Researcher: The target is an SH3 domain-containing protein from Actinomycetes, possibly just one domain of it, and the binder is a nanobody.

Target sequence: MAVGEINESSESNGAAEAAGSGEAQQPAALSVQSAGTIYYPVAPGVQVNVRRGPNTGSQIVKVLGENSRVAIRCQTRGETVSGPYGTTDVWDSIAPGQYVSDAYVKTGSDGFVAIRCS

Starting nanobody: QVQLQESGGGLVQAGGSLRLSCAASGNISSINSMGWYRQAPGKERELVASIRSSGSTNYADSVKGRFTISRDNAKNTVYLQMNSLKPEDTAVYYCAAEVIGPPGLLGFPPENPLYWGQGTQVTVSS

Structure prediction before any mutation:
Amino acid sequence: MAVGEINESSESNGAAEAAGSGEAQQPAALSVQSAGTIYYPVAPGVQVNVRRGPNTGSQIVKVLGENSRVAIRCQTRGETVSGPYGTTDVWDSIAPGQYVSDAYVKTGSDGFVAIRCS
Amino acid sequence: QVQLQESGGGLVQAGGSLRLSCAASGNISSINSMGWYRQAPGKERELVASIRSSGSTNYADSVKGRFTISRDNAKNTVYLQMNSLKPEDTAVYYCAAEVIGPPGLLGFPPENPLYWGQGTQVTVSS
Repeated sequence: MAVGEINESSESNGAAEAAGSGEAQQPAALSVQSAGTIYYPVAPGVQVNVRRGPNTGSQIVKVLGENSRVAIRCQTRGETVSGPYGTTDVWDSIAPGQYVSDAYVKTGSDGFVAIRCS
Repeated sequence: QVQLQESGGGLVQAGGSLRLSCAASGNISSINSMGWYRQAPGKERELVASIRSSGSTNYADSVKGRFTISRDNAKNTVYLQMNSLKPEDTAVYYCAAEVIGPPGLLGFPPENPLYWGQGTQVTVSS
């Protein structure tokens, strides 16, 4: 038996390293996991509005497509809304100036799953 | 319940102008706001401009200073004047009406639905 250990271990790792041309450093997966953020699915089969504030009186700034997932930056209380996942006054900030009622986000919890917004 | 009829899309050269119109009919007394959203292939529908029944307007940052939304209350019609058009303004433009929904279970209503027009293509050639 030829000892292929120097081939086996080095070449499997070395091939990945030798392919580097020295530029790309951040795979797309890192952006998905930044700051310990978890992505949650939105309610399927219904329109999911993204609001400028934590209430239905604020401007709808976009509408999430079917099968969208969102990262929750922080959560705050606002208008009580009924939706597929219950009735709640919790709103999820998904980006600056972008809020979704938690009634439309499948977090698996009736409480907060992220830090409170300031 | 609310029907929206759009018109005014088409092909225009960069730097040109178009005016979109959207007439609302049906149960229009429940409309809280009307506006325009646009969608490029594979993207979400995002706000372009909206006008509330109060007259307050909102614009996406990318169109401020170039686009103007207005309303003719007598015709229940909103207009989007699009000036200084750029190739990146190319999209399907949807008129939308936000309707105040009925009272929800235990007095907690769901989100207000948006009713949509059929969409009109705007293409800006360079």

Where is the site?

Modeller: Numbering sequentially along each chain, the nanobody's framework lies along target residues Q59 to L64, pairing backbones with V61 and V63. Its CDR3 loop reaches the target's Q47, N49, R51 and Y104, and the loop around S82. All structures and binding effects here are computed, not measured.

Researcher: Round one edits the binder with S30->R, at a CDR1 serine with no steady target contact. Is the binder improved?

Modeller: It appears so in the prediction, and this becomes the current lead. The arginine makes no steady contact either, so the contacts leave the gain unexplained.

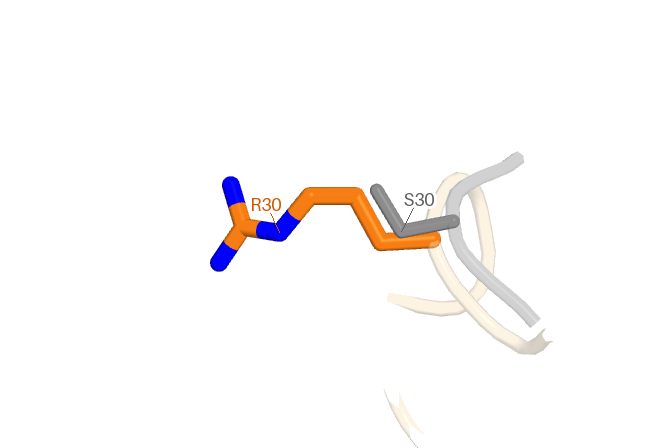
S30->R, with no target residue near enough to draw; close-ups show old side chains in gray, new ones in orange and target residues in blue. These views use one predicted model apiece and draw its polar contacts as dashes; a bond that most other predictions lack is treated as absent in the text.

Researcher: N32, also in CDR1, has no lasting contact. Good or bad for binding: N32->K?

Modeller: Good, as predicted, and it joins the current lead. The lysine hydrogen-bonds to the backbone of target T56, which may outweigh sitting near the like charge of target R51.

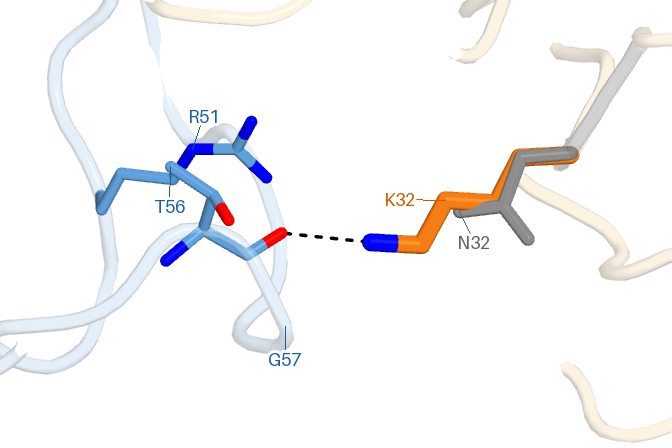
N32->K with target R51, T56 and G57.

Researcher: In CDR3, F108 rests against target T80 and T87, with a backbone bond to S82. E111 forms a salt bridge with target R51 and touches N49, T56 and Y104, while L114 lies on target Q47 and I60. Do F108->L, E111->I and L114->D make a better binder?

Modeller: No, a far worse one is predicted, with no reliable pose. Losing the salt bridge and putting a charge beside hydrophobic I60 could both hurt, but the edits cannot be separated.

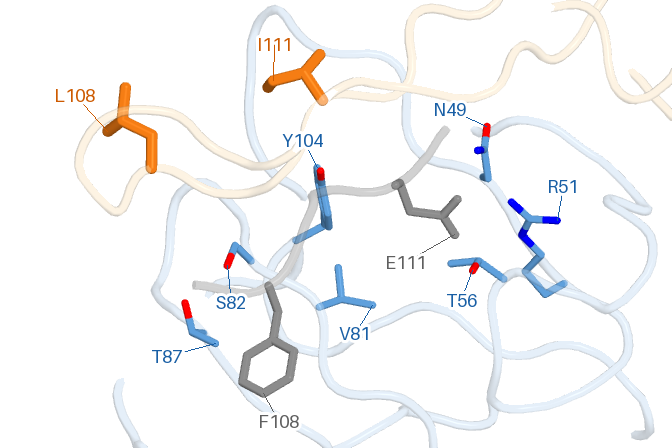
E111->I and F108->L overlaid on the earlier pose, with target N49, R51, S82 and T87.

Researcher: S50 in CDR2 hydrogen-bonds to target Q59. Does S50->K improve the binder?

Modeller: It appears not; predicted binding worsens sharply. The lysine finds no steady partner, and binder Y37 loses its hydrogen bonds to target Q59 and I60. A long, charged side chain probably fits poorly where the small serine sits.

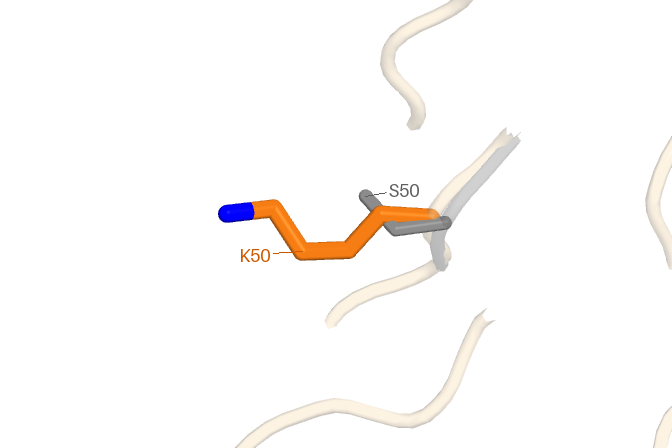
S50->K with the old binder overlaid on the new pose and no target residue near enough to draw.

Researcher: Back to L114, against target Q47 and I60. Is L114->V good or bad?

Modeller: Neither, in the prediction, so leucine stays. Valine only grazes target N49 and I60, and binder Y37 loses its bond to target Q59. A smaller hydrophobic residue seems tolerable here.

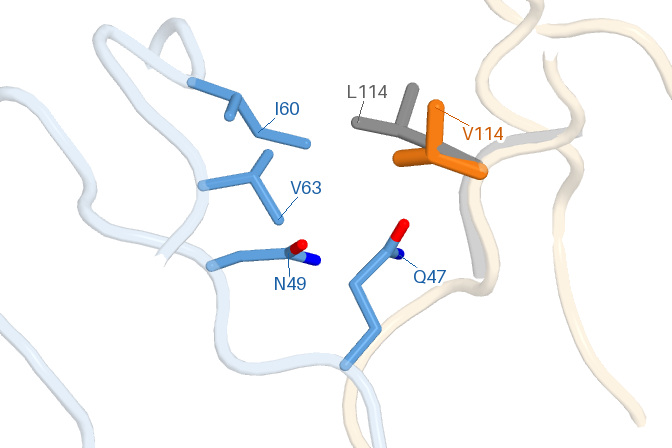
L114->V with target Q47, N49, I60 and V63.

Researcher: The next round combines that same L114->V with E98->G and P113->R, all in CDR3. E98 forms a salt bridge with target R51 and leans on I60; P113 brushes target Q47. Is this a better binder?

Modeller: No, it is predicted to be much worse, and its placement is uncertain. Since valine alone changes little, suspicion falls on the lost salt bridge or the arginine replacing proline.

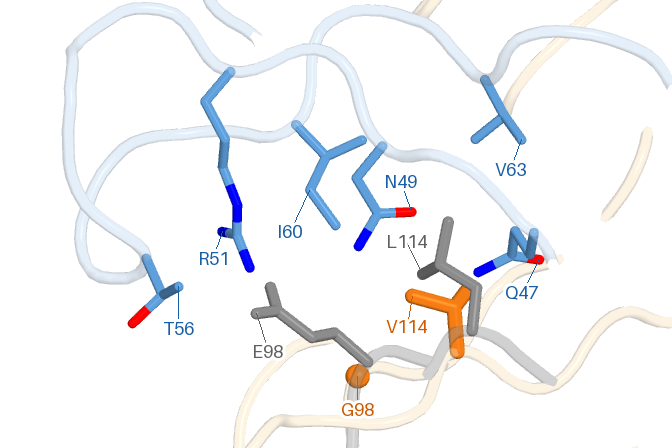
L114->V and E98->G overlaid on the earlier pose, with target Q47, R51 and I60.

Researcher: E98 and E111 both pair with target R51, and the backbone of binder N112 bonds to target N49. Is the binder improved by E98->I, E111->Q and N112->R?

Modeller: It appears not; modelled binding falls steeply, with no trustworthy pose. Removing both acids and adding a positive charge plausibly leaves R51 without a partner, though no single edit can be blamed.

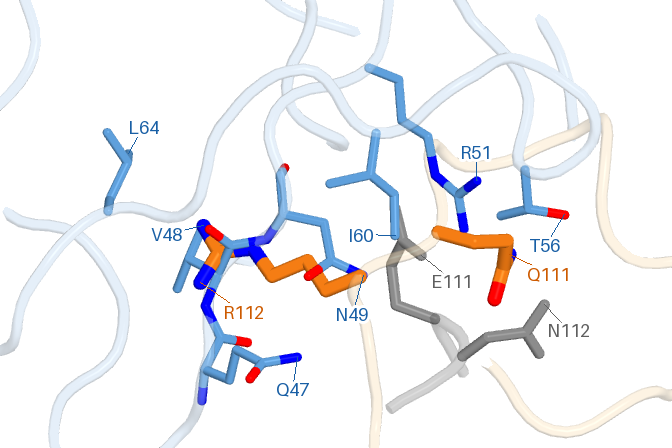
E111->Q and N112->R overlaid on the earlier pose, with target Q47, N49 and R51.

Researcher: F108 meets the target's S82 loop, P113 brushes target Q47, and L114 lies on Q47 and I60. Good or bad: F108->L, P113->N and L114->F?

Modeller: Bad, by a large predicted margin. F114 still meets target I60, but L108 only skims target S82 and T87, and N113 has no steady contact. Binder P109 loses its backbone bond to S82, and E98 its packing on I60, suggesting that the edits together unsettle CDR3.

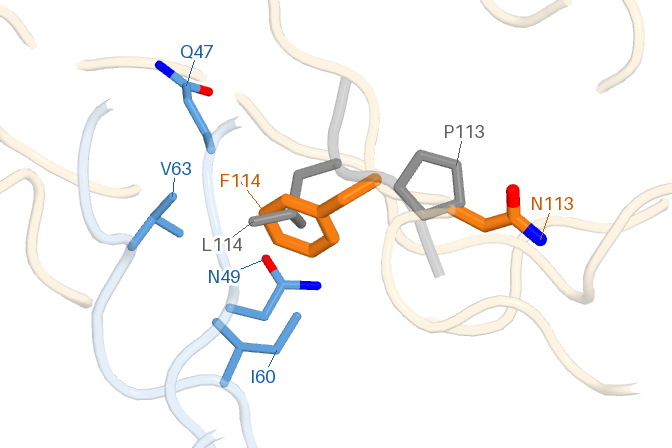
L114->F and P113->N with target Q47, N49, I60 and V63.

Researcher: Does F108->P alone make a better binder, replacing the ring against target T80 and T87?

Modeller: No, it is predicted to be no different, so the current lead stands. Proline keeps that packing and the backbone bond to target S82, so an aromatic ring seems unnecessary here.

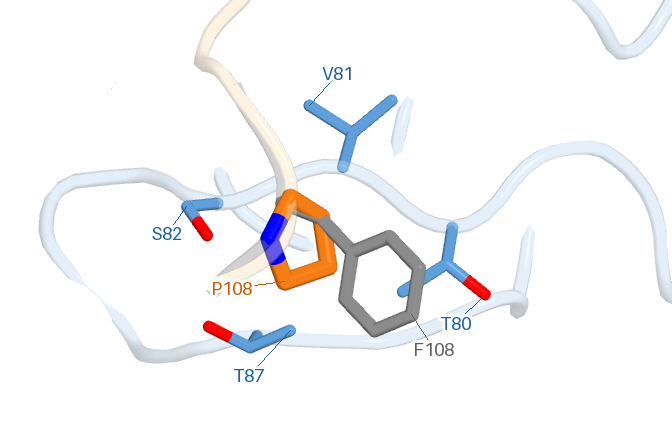
F108->P with target T80, V81, S82 and T87.

Researcher: Within CDR3, I100 has no steady contact, F108 meets target T80, S82 and T87, and P110 grazes target V81, S82 and Y104. Do I100->P, F108->G and P110->Y improve the binder?

Modeller: It appears so in the prediction, and all three enter the current lead. Y110 settles against target S82 and G83, G108 keeps the backbone bond to S82, and P100 has no steady contact. Binder L106 now reaches target T87 and E44 bonds to the G65 backbone, while K32 leaves target T56 and R51 and Y37 lets go of Q59. The loop may fit better overall, but the credit belongs to the combination.

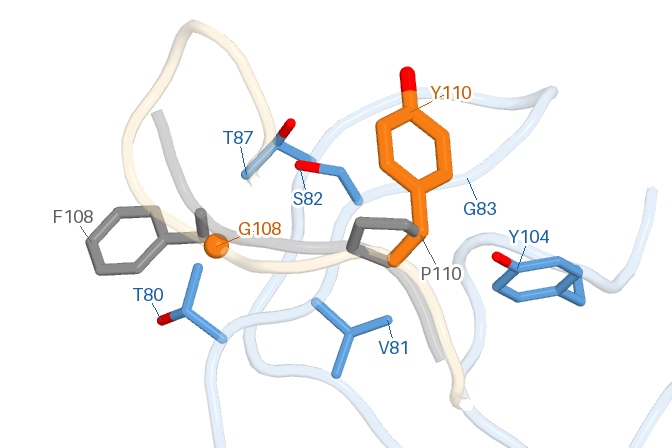
F108->G and P110->Y with target T80, S82, G83 and T87.

Researcher: E111 still pairs with target R51 and touches N49, T56 and Y104. Is E111->Q alone good or bad?

Modeller: Bad, the prediction says, so glutamate stays. Glutamine bonds to the backbone of target Q47 and N49 and keeps touching Y104, but the salt bridge goes, as does binder L106's contact with target T87. The side chains are similar in size, so the negative charge probably matters.

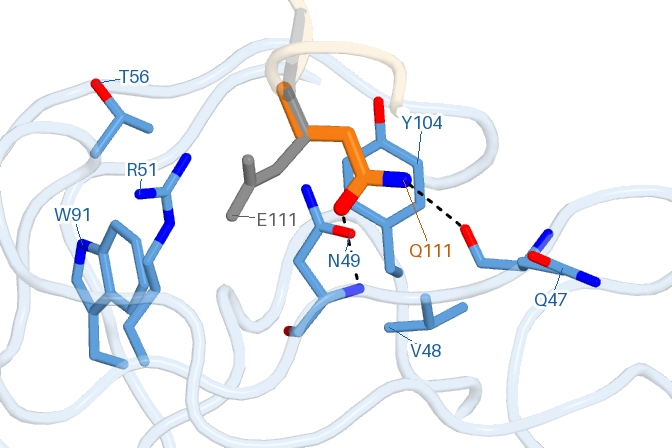
E111->Q with target Q47, N49, R51 and Y104.

Researcher: Suppose that same E111->Q comes with P100->S and G108->P. P100 has no steady contact, and G108 bonds through its backbone to target S82. Is that a better binder?

Modeller: No, a far worse one by prediction. Q111 again lacks the salt bridge, and neither S100 nor P108 holds the target. The drop exceeds that of glutamine alone, so the other edits likely contribute. Proline at 108, harmless earlier, may not suit the revised loop.

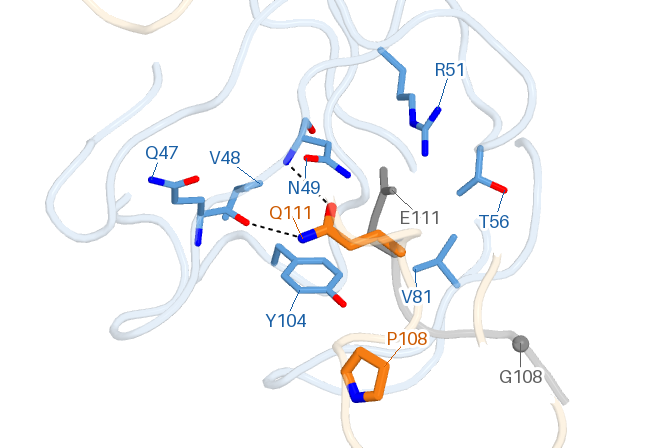
E111->Q and G108->P with target N49, R51, V81 and Y104.

Researcher: N58 in CDR2 bonds to and packs against target Q59, G104 in CDR3 grazes target S82, and E111 pairs with target R51. Is the binder improved by N58->H, G104->F and E111->R?

Modeller: It appears not; predicted binding is much weaker, and the pose shifts. H58 contacts the target's R52 and Q59, F104 has no steady partner, and R111 merely brushes target G4 and E5. Repulsion from R51 is a plausible cause, though not an isolated one.

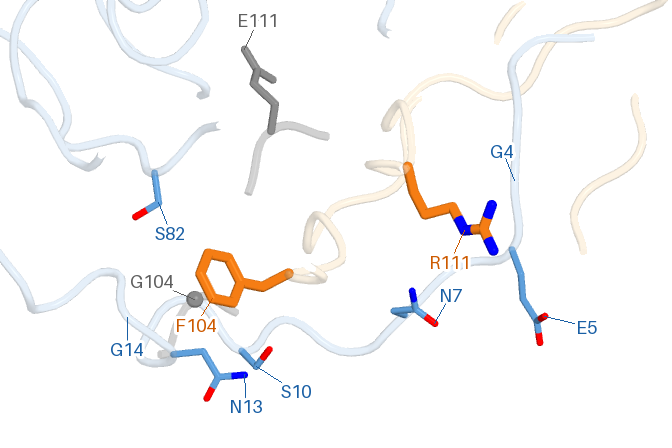
E111->R and G104->F, with the old binder overlaid on the new pose and target G4, E5 and S82.

Researcher: Y110 lies against target S82 and G83. Good or bad: Y110->L?

Modeller: Bad, severely so in the prediction, with no dependable pose. A flat ring may cover that serine and glycine better than a branched chain does. Earlier designs hold their pose with proline here, so the need may be specific to the revised loop.

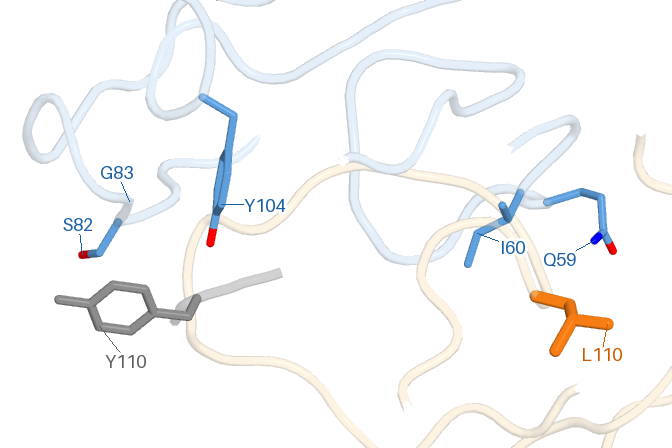
Y110->L overlaid on the earlier pose, with target S82, G83 and Y104.

Researcher: N58 holds target Q59, Y110 covers S82 and G83, and E111 pairs with R51. Do N58->W, Y110->T and E111->T make a better binder?

Modeller: No, a much worse one is expected, and the pose is unresolved. Both the tyrosine ring and the acid are gone, which could suffice, so this says little about tryptophan at 58.

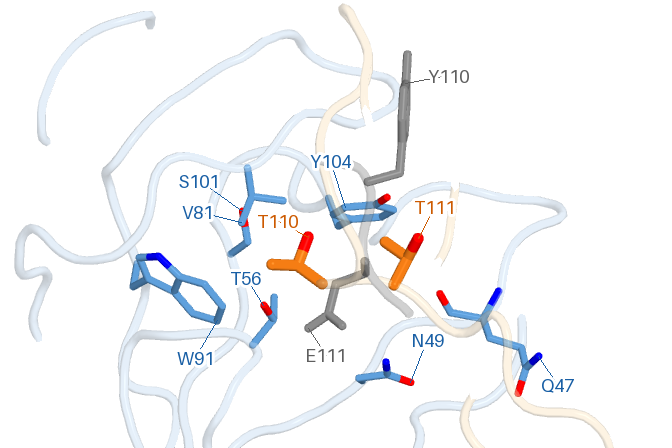
E111->T and Y110->T overlaid on the earlier pose, with target N49, V81 and Y104.

Researcher: Does Y110->D, at the same spot beside target S82 and G83, improve the binder?

Modeller: It appears not; computed binding worsens greatly. Aspartate only grazes target V81 and S82, binder L106 leaves target T87, and E111 loses its backbone bond to target Y104. Bonds gained elsewhere, including binder E44's salt bridge to target K62, do not compensate. Again, the ring seems to support this loop.

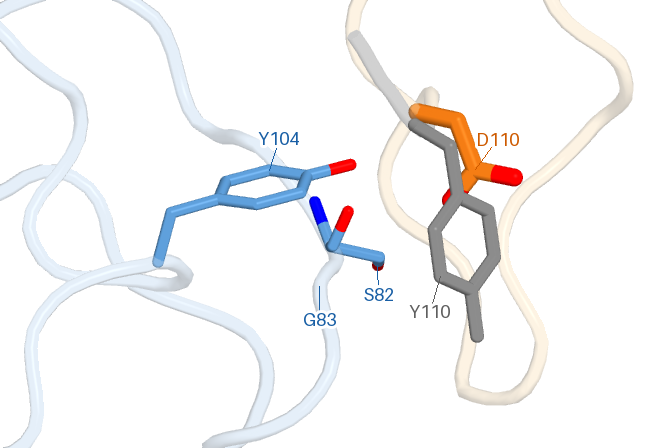
Y110->D with target S82, G83 and Y104.

Researcher: P113 only brushes target Q47. Is P113->V good or bad?

Modeller: Neither, as modelled, so proline stays. Valine brushes Q47 just as lightly, although binder E44 loses its bond to target G65. This position seems to contribute little directly.

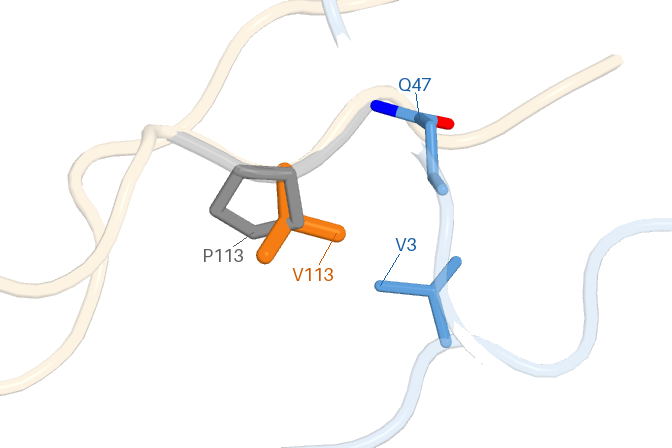
P113->V, with the old binder overlaid on the new pose and target V3 and Q47.

Researcher: The binder's R52, in CDR2, hydrogen-bonds to the backbone of target G57. Does R52->Q make a better binder?

Modeller: No, it is predicted to be about the same, and arginine stays. Glutamine makes no steady contact, which suggests that hydrogen bond is dispensable.

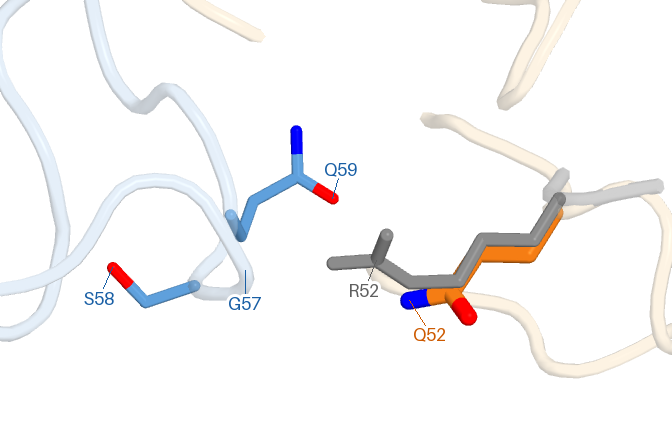
R52->Q with target G57, S58 and Q59.

Researcher: Which design is best overall?

Modeller: The one carrying S30->R, N32->K, I100->P, F108->G and P110->Y. It is predicted to bind far better than the start, with a confidently modelled interface.

Final sequence: QVQLQESGGGLVQAGGSLRLSCAASGNISRIKSMGWYRQAPGKERELVASIRSSGSTNYADSVKGRFTISRDNAKNTVYLQMNSLKPEDTAVYYCAAEVPGPPGLLGGPYENPLYWGQGTQVTVSS

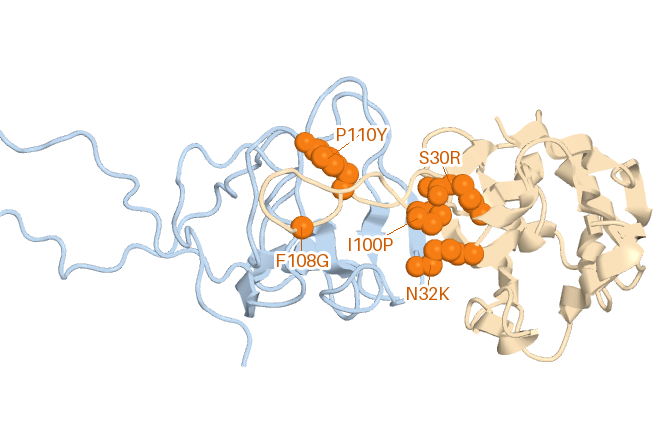
The final complex, with the target in pale blue, the binder in pale orange and side chains that differ from the start as orange spheres.

Researcher: What does this target want from a binder?

Modeller: The predictions favor acidic side chains facing target R51. The evidence is direct for binder E111, while E98 changes only alongside other edits. They also favor tyrosine at binder 110 against target S82 and G83, in a loop where G108 and P109 bond to S82 through their backbones.

Along target Q59 to V63, they favor a small polar residue at binder 50 and a hydrophobic one at 114 beside target I60. Framework residues Y37, R45, L47 and W116 also hold that stretch, though they go untested. Binder positions 52 and 113 look more forgiving, and R30 and K32 help without steady contacts in the final model.

The predictions argue against lysine at 50, leucine or aspartate at 110, and giving up the negative charge at 111.